# Side-chain swaps in a minibinder against dihydroorotase

The target is a Christiangramia protein annotated as dihydroorotase; the sequence used may cover just one domain. The site combines a helical stretch and its flanking loops with nearby strands, and mixes hydrophobic side chains with lysines. The binder is a helical miniprotein of 94 residues.

Target sequence: MKTILSLLFGFFISISAHAQEIPEVVVGETLEIGEAQQYGYAQIKLPPSNFILKQVGMLNFNDLKGTQVVVSKIKPSGNDEKTVILKRKDGKKFFGKFPFIKASYPKALVSGELNKV

Starting binder: SEEEEIVKLLKFFLKDIEALEKWYIENYLPEAEDKEEAEEYGKFLKDTREALKELLKSEKPFQNKKAARKLLYFLKKLGMKELYERLKKAVESN

All structures and outcomes here are predictions from a model, and none has been checked by experiment. Each mutant is built on and compared with the baseline, the best design up to that point. Swaps are always in the binder.

## 1. A19D+M80I

Introducing A19D+M80I into the binder keeps its predicted affinity about level. In the first helix, D19 rests against target P48 as the alanine does. In a later loop, the shorter I80 still meets target V56 but no longer reaches I52. Binder Y28 gains a hydrogen bond to the backbone of target F100, while binder W23 loses one to the backbone of target K45. These changes may offset each other, and the starting design remains the baseline.

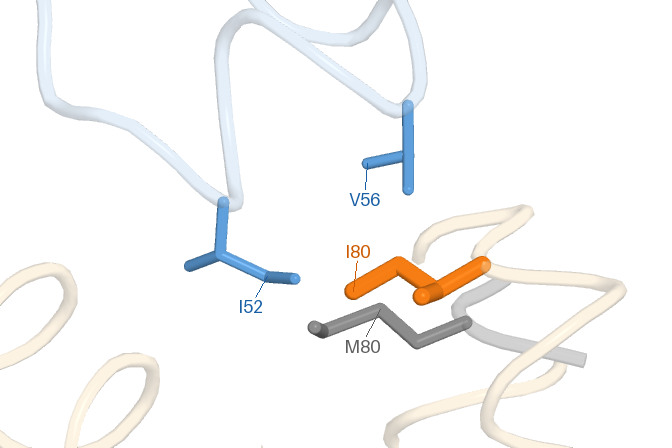
M80I beside target I52 and V56, with the old side chain gray, the new one orange and target residues blue, as in all the close-ups. Each close-up shows one of several predicted models, with close polar atoms joined by dashes; the text counts only contacts that most of the models share.

## 2. I17L+W23V

With I17L+W23V, predicted binding suffers badly, and the model finds no reliable placement for the binder. Binder I17 has no lasting contact to lose. Its helix neighbor W23, however, lies against target L46, P47, P48 and F98 and hydrogen-bonds to the backbone of K45 and L46. Valine offers neither a broad ring nor a side-chain donor, making W23V the likelier cause. Both swaps are dropped.

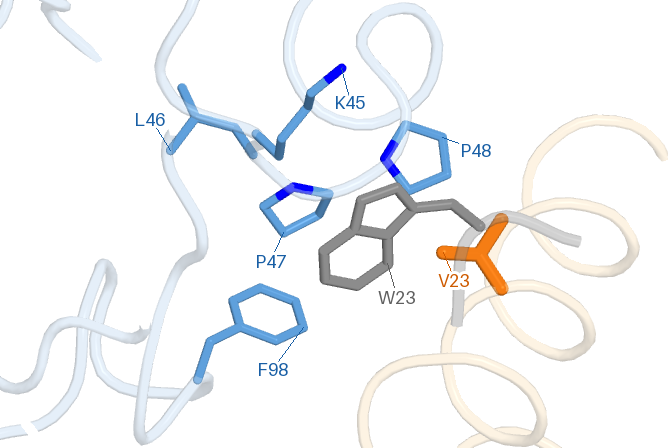
W23V with target K45, L46, P47, P48 and F98.

## 3. A19G+L20F

A19G+L20F leaves the binder's modelled hold on the target much as it was. Glycine only grazes target P48, while F20 extends the leucine's contact with target L53 to P47, L59 and F98. An aromatic ring evidently fits this hydrophobic patch, though any gain may be cancelled by glycine, which tends to destabilize helices. The baseline stands.

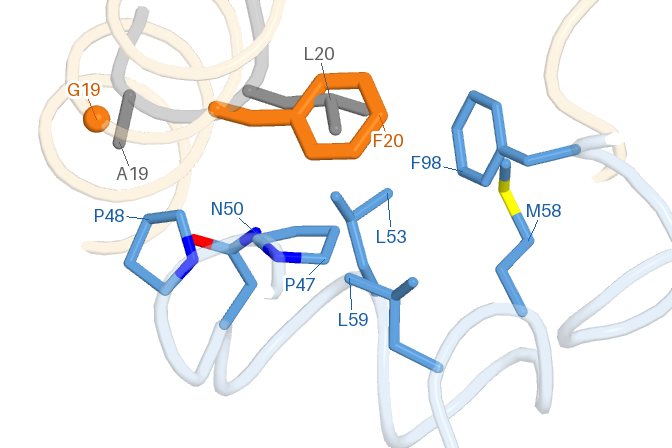
L20F and A19G near target P47, P48, L53, L59 and F98.

## 4. A19P+W23F

Introducing A19P+W23F lowers predicted affinity. F23 still covers the target's K45–P48 loop, but loses F98 and, lacking the indole NH, the backbone hydrogen bonds. P19 keeps touching target P48, although proline can distort a helix. Either swap could be responsible, and neither is kept.

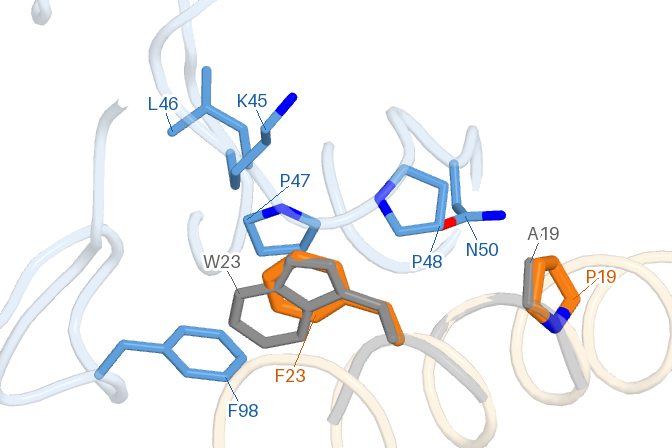
W23F and A19P against target K45, L46, P47, P48 and F98.

## 5. D16I+Y24Q

In the case of D16I+Y24Q, computed binding suffers. Binder D16 hydrogen-bonds to target N50 and the backbone of I52 and L53, as an aspartate often does at the start of a helix. Isoleucine merely leans on target N50 and F51. Q24, also in the first helix, gives up the tyrosine's contact with target F98. Both losses plausibly matter, and the pair is discarded.

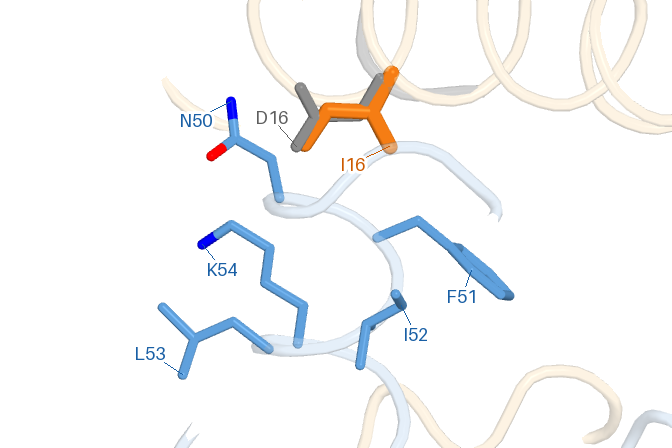
D16I beside target N50, F51, I52 and L53.

## 6. L20Y+E31Y

L20Y+E31Y makes the predicted hold tighter than the baseline's. Y20 trades target L53 for P47, F51, Q55 and F98, and hydrogen-bonds to Q55. At the end of the first helix, Y31 gives up a salt bridge to target K75 but still touches K75, I85 and F100, adds T83 and K102, and hydrogen-bonds to K102. Binder N27 also gains a bond to that lysine.

Tyrosine seems suited to both spots, since its ring covers nonpolar surface, including lysine stems, while its hydroxyl meets polar groups. The credit cannot be divided, and both swaps enter the baseline.

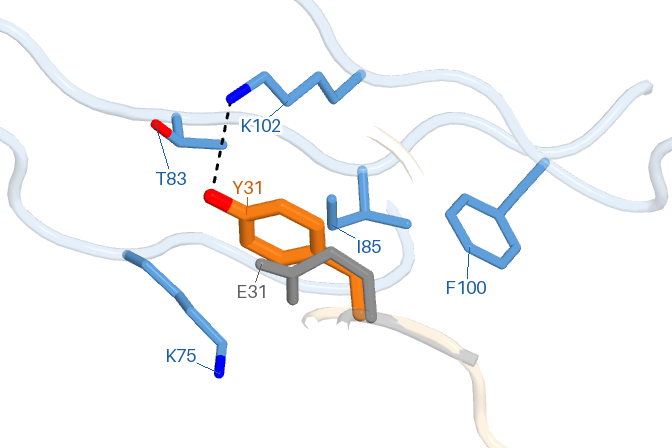
E31Y among target K75, T83, I85, F100 and K102.

## 7. A19D+Y31Q

Introducing A19D+Y31Q sharply lowers predicted affinity. Q31 hydrogen-bonds to target K75 and retains I85 and F100, but loses T83 and K102. D19 still touches target P48. Since A19D is tolerated in mutant 1, the missing tyrosine is the stronger suspect. The baseline keeps A19 and Y31.

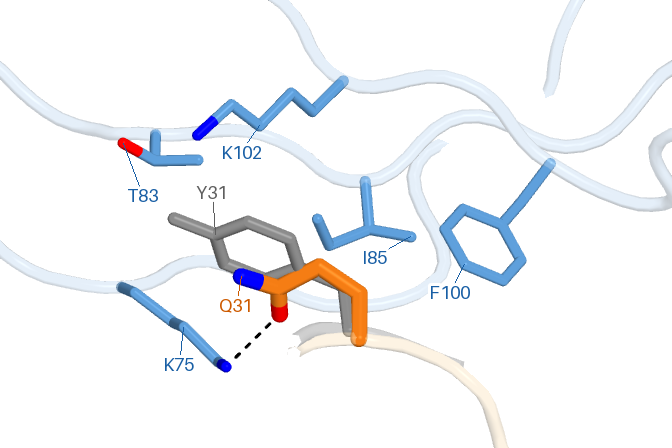
Y31Q with target K75, T83, I85, F100 and K102.

## 8. F12L+E33R

With F12L+E33R, modelled binding suffers. Position 12 only skims the target with either residue. In the loop after the first helix, E33 forms a salt bridge with target K87, whereas arginine puts a positive charge beside that lysine. Repulsion is the probable cost, and neither swap is retained.

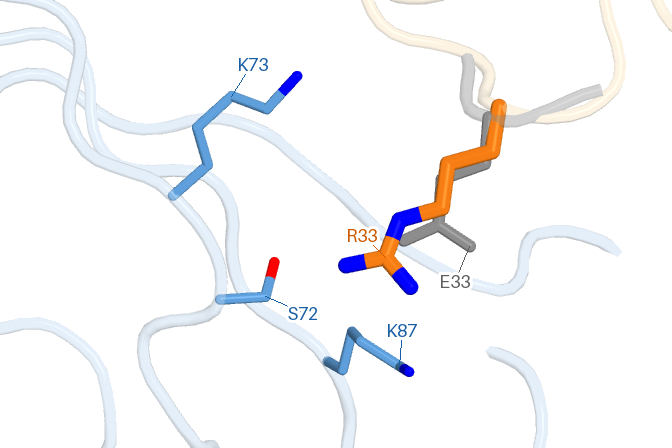
E33R near target K73 and K87.

## 9. F13D+G79R

F13D+G79R leaves the expected hold roughly unchanged. In the first helix, D13 exchanges a hydrophobic contact with target F51 for a salt bridge to K54, and binder L78 picks up F51. The loop residue R79 finds no lasting partner. The trade looks even, so the baseline stays.

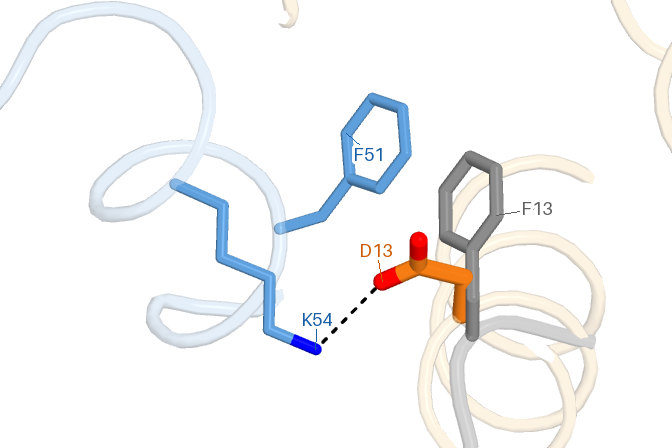
F13D beside target F51 and K54.

## 10. A32G+L78I

Introducing A32G+L78I reduces computed affinity. Without its methyl group, loop position 32 hardly reaches target F100, and nearby binder Y28 slips off target P99. In the third helix, I78 loses the leucine's contact with target Q55 and only brushes I52 and V56. Looser packing at either place could explain the result, and both swaps are dropped.

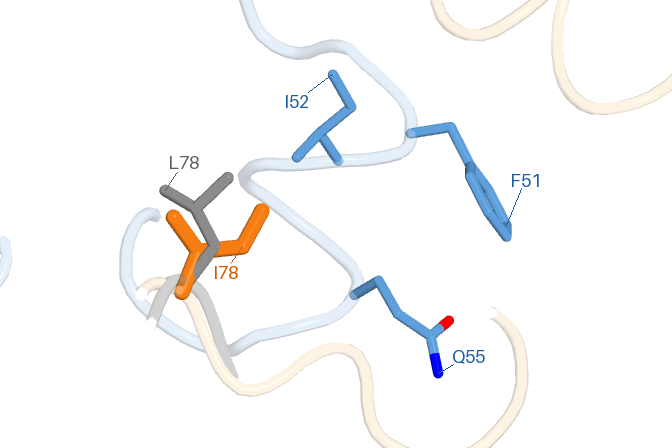
L78I near target F51, I52 and Q55.

## 11. A32G+Y41F

As for A32G+Y41F, predicted binding suffers heavily. G32 again pulls back from target F100, and binder Y28 again loses target P99. In the second helix, F41 lacks the hydroxyl that bonds to target Q55 and also loses touch with K97. The larger drop than in mutant 10 suggests that the hydroxyl matters, though Y41F is never tried alone. The baseline is unchanged.

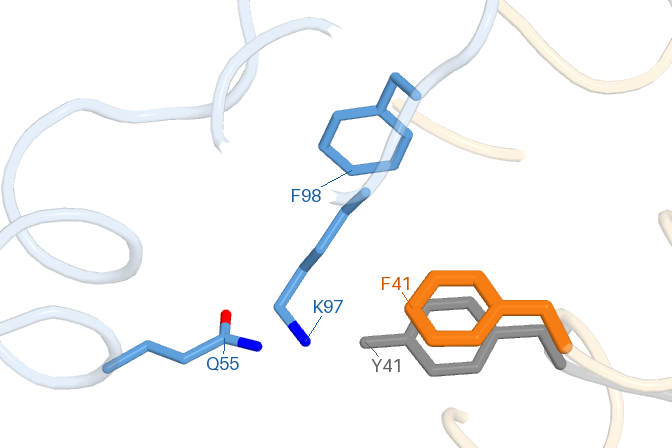
Y41F with target Q55, K97 and F98.

## 12. Y20F+Y24L

Y20F+Y24L loosens the modelled hold. F20 remains well surrounded by hydrophobic target residues but cannot hydrogen-bond to Q55. L24, like Q24 before it, fails to keep target F98, which suggests that this contact needs a ring. The two losses cannot be separated, and both tyrosines stay.

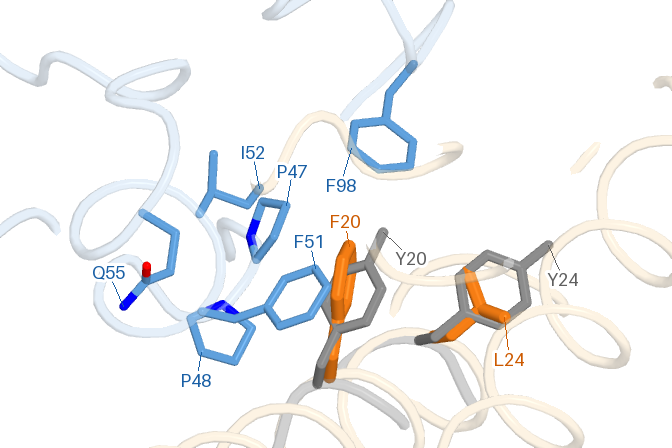
Y20F and Y24L near target P47, P48, F51, I52, Q55 and F98.

## 13. Y24W+Y41W

Introducing Y24W+Y41W lowers expected affinity. W24 preserves the contact with target F98, but W41 loses Q55 and K97 and gains nothing. That points to position 41, where extra ring area apparently cannot replace a well-placed hydroxyl. Neither swap carries forward.

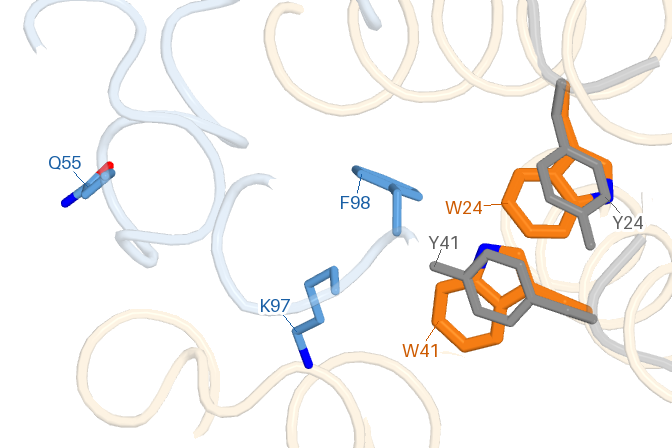
Y41W and Y24W with target Q55, K97 and F98.

## 14. W23Y+A32F

With W23Y+A32F, computed binding suffers severely, and no trustworthy complex emerges. Tyrosine may be unable to reproduce the tryptophan's bonds to the backbone of target K45 and L46, and F32 may crowd target F100. Without a dependable structure, both explanations are conjecture. The pair is discarded.

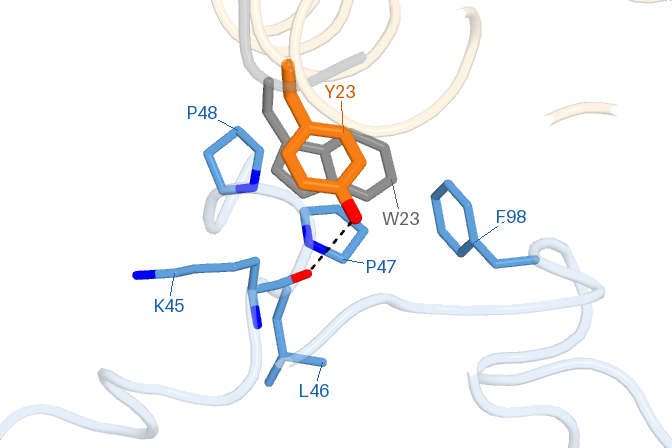
W23Y against target K45, L46, P47, P48 and F98.

## 15. L78E+K81E

L78E+K81E tightens the predicted hold. E78 leaves target Q55, lies against M58 and forms a salt bridge with K97. Binder Y41 now hydrogen-bonds to that same lysine, and binder F74 meets target M58. E81, in the fourth helix, stays clear of the target as the lysine does. The new bridge is the most visible explanation, but added negative charge at either position could suit this lysine-rich site. Both swaps join the baseline.

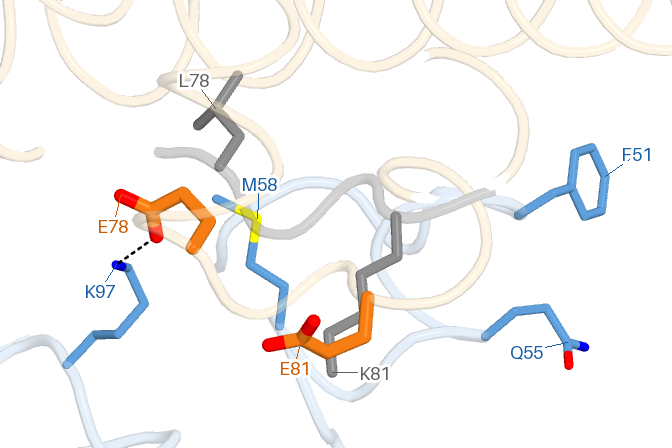
L78E and K81E, with target F51, Q55, M58 and K97.

## 16. K15R+Y73S

Introducing K15R+Y73S keeps modelled affinity about the same. Neither position, in the first and third helices respectively, engages the target consistently before or after. Binder D16 loses target L53 and binder F74 loses target M58, at no evident cost. The baseline stands.

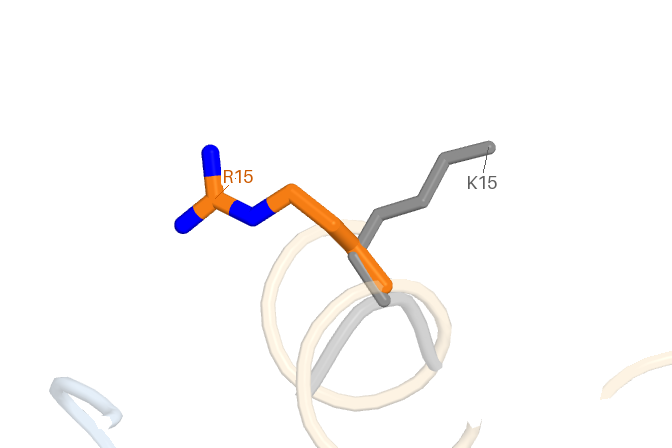
K15R, with no target residue near enough to draw.

## 17. I6L+F13A

With I6L+F13A, predicted binding is essentially unaffected. Position 6 remains out of contact. A13 loses target I52 but keeps L53, which binder I17 and M80 now also touch, perhaps compensating for the missing ring. Neither swap is adopted.

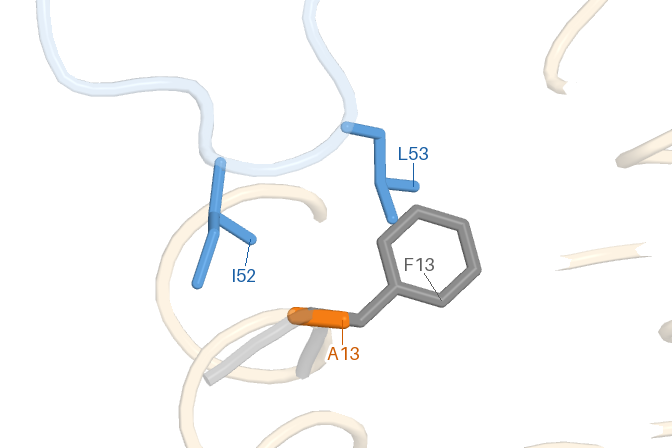
F13A beside target I52 and L53.

## The final design

The best design is mutant 15, carrying L20Y+E31Y+L78E+K81E. Its interface is modelled with confidence, and it is predicted to bind far better than the starting design.

Final binder: SEEEEIVKLLKFFLKDIEAYEKWYIENYLPYAEDKEEAEEYGKFLKDTREALKELLKSEKPFQNKKAARKLLYFLKKEGMEELYERLKKAVESN

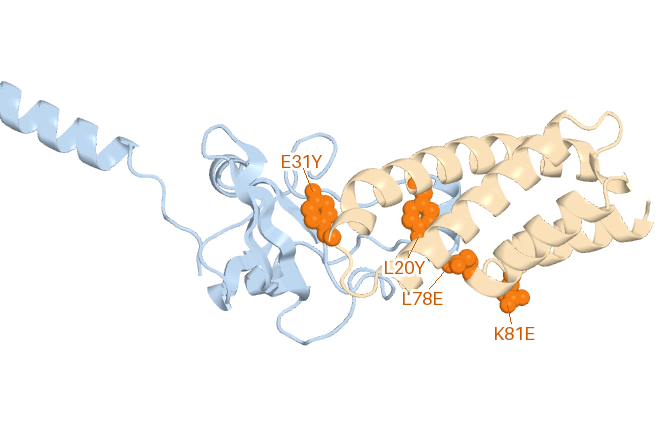
The final complex, with the target pale blue, the binder pale orange and side chains that differ from the start as orange spheres.

## What this target wants

The predictions favor an aromatic face along the binder's first helix, though paired swaps make each position's share an inference. W23 supplies a broad ring and a hydrogen-bond donor for the target's K45–P48 loop. Y20, Y24 and Y28 gather around target F98, and Y31 spans target I85, F100 and the neighboring lysines, bonding to K102. Small A32 fits against target F100.

Around this core, the favored polar residues each have a partner: binder D16 at the start of the target helix, E33 opposite target K87, and Y41 and E78 at target K97. Binder position 13 accepts quite different side chains, and positions 6, 15, 73 and 79 tolerate the swaps tried.

The predictions argue against replacing binder W23 or Y31, removing the hydroxyl at 41 or the ring at 24, making 16 hydrophobic, putting glycine or a bulky ring at 32, and placing a positive charge opposite target K87.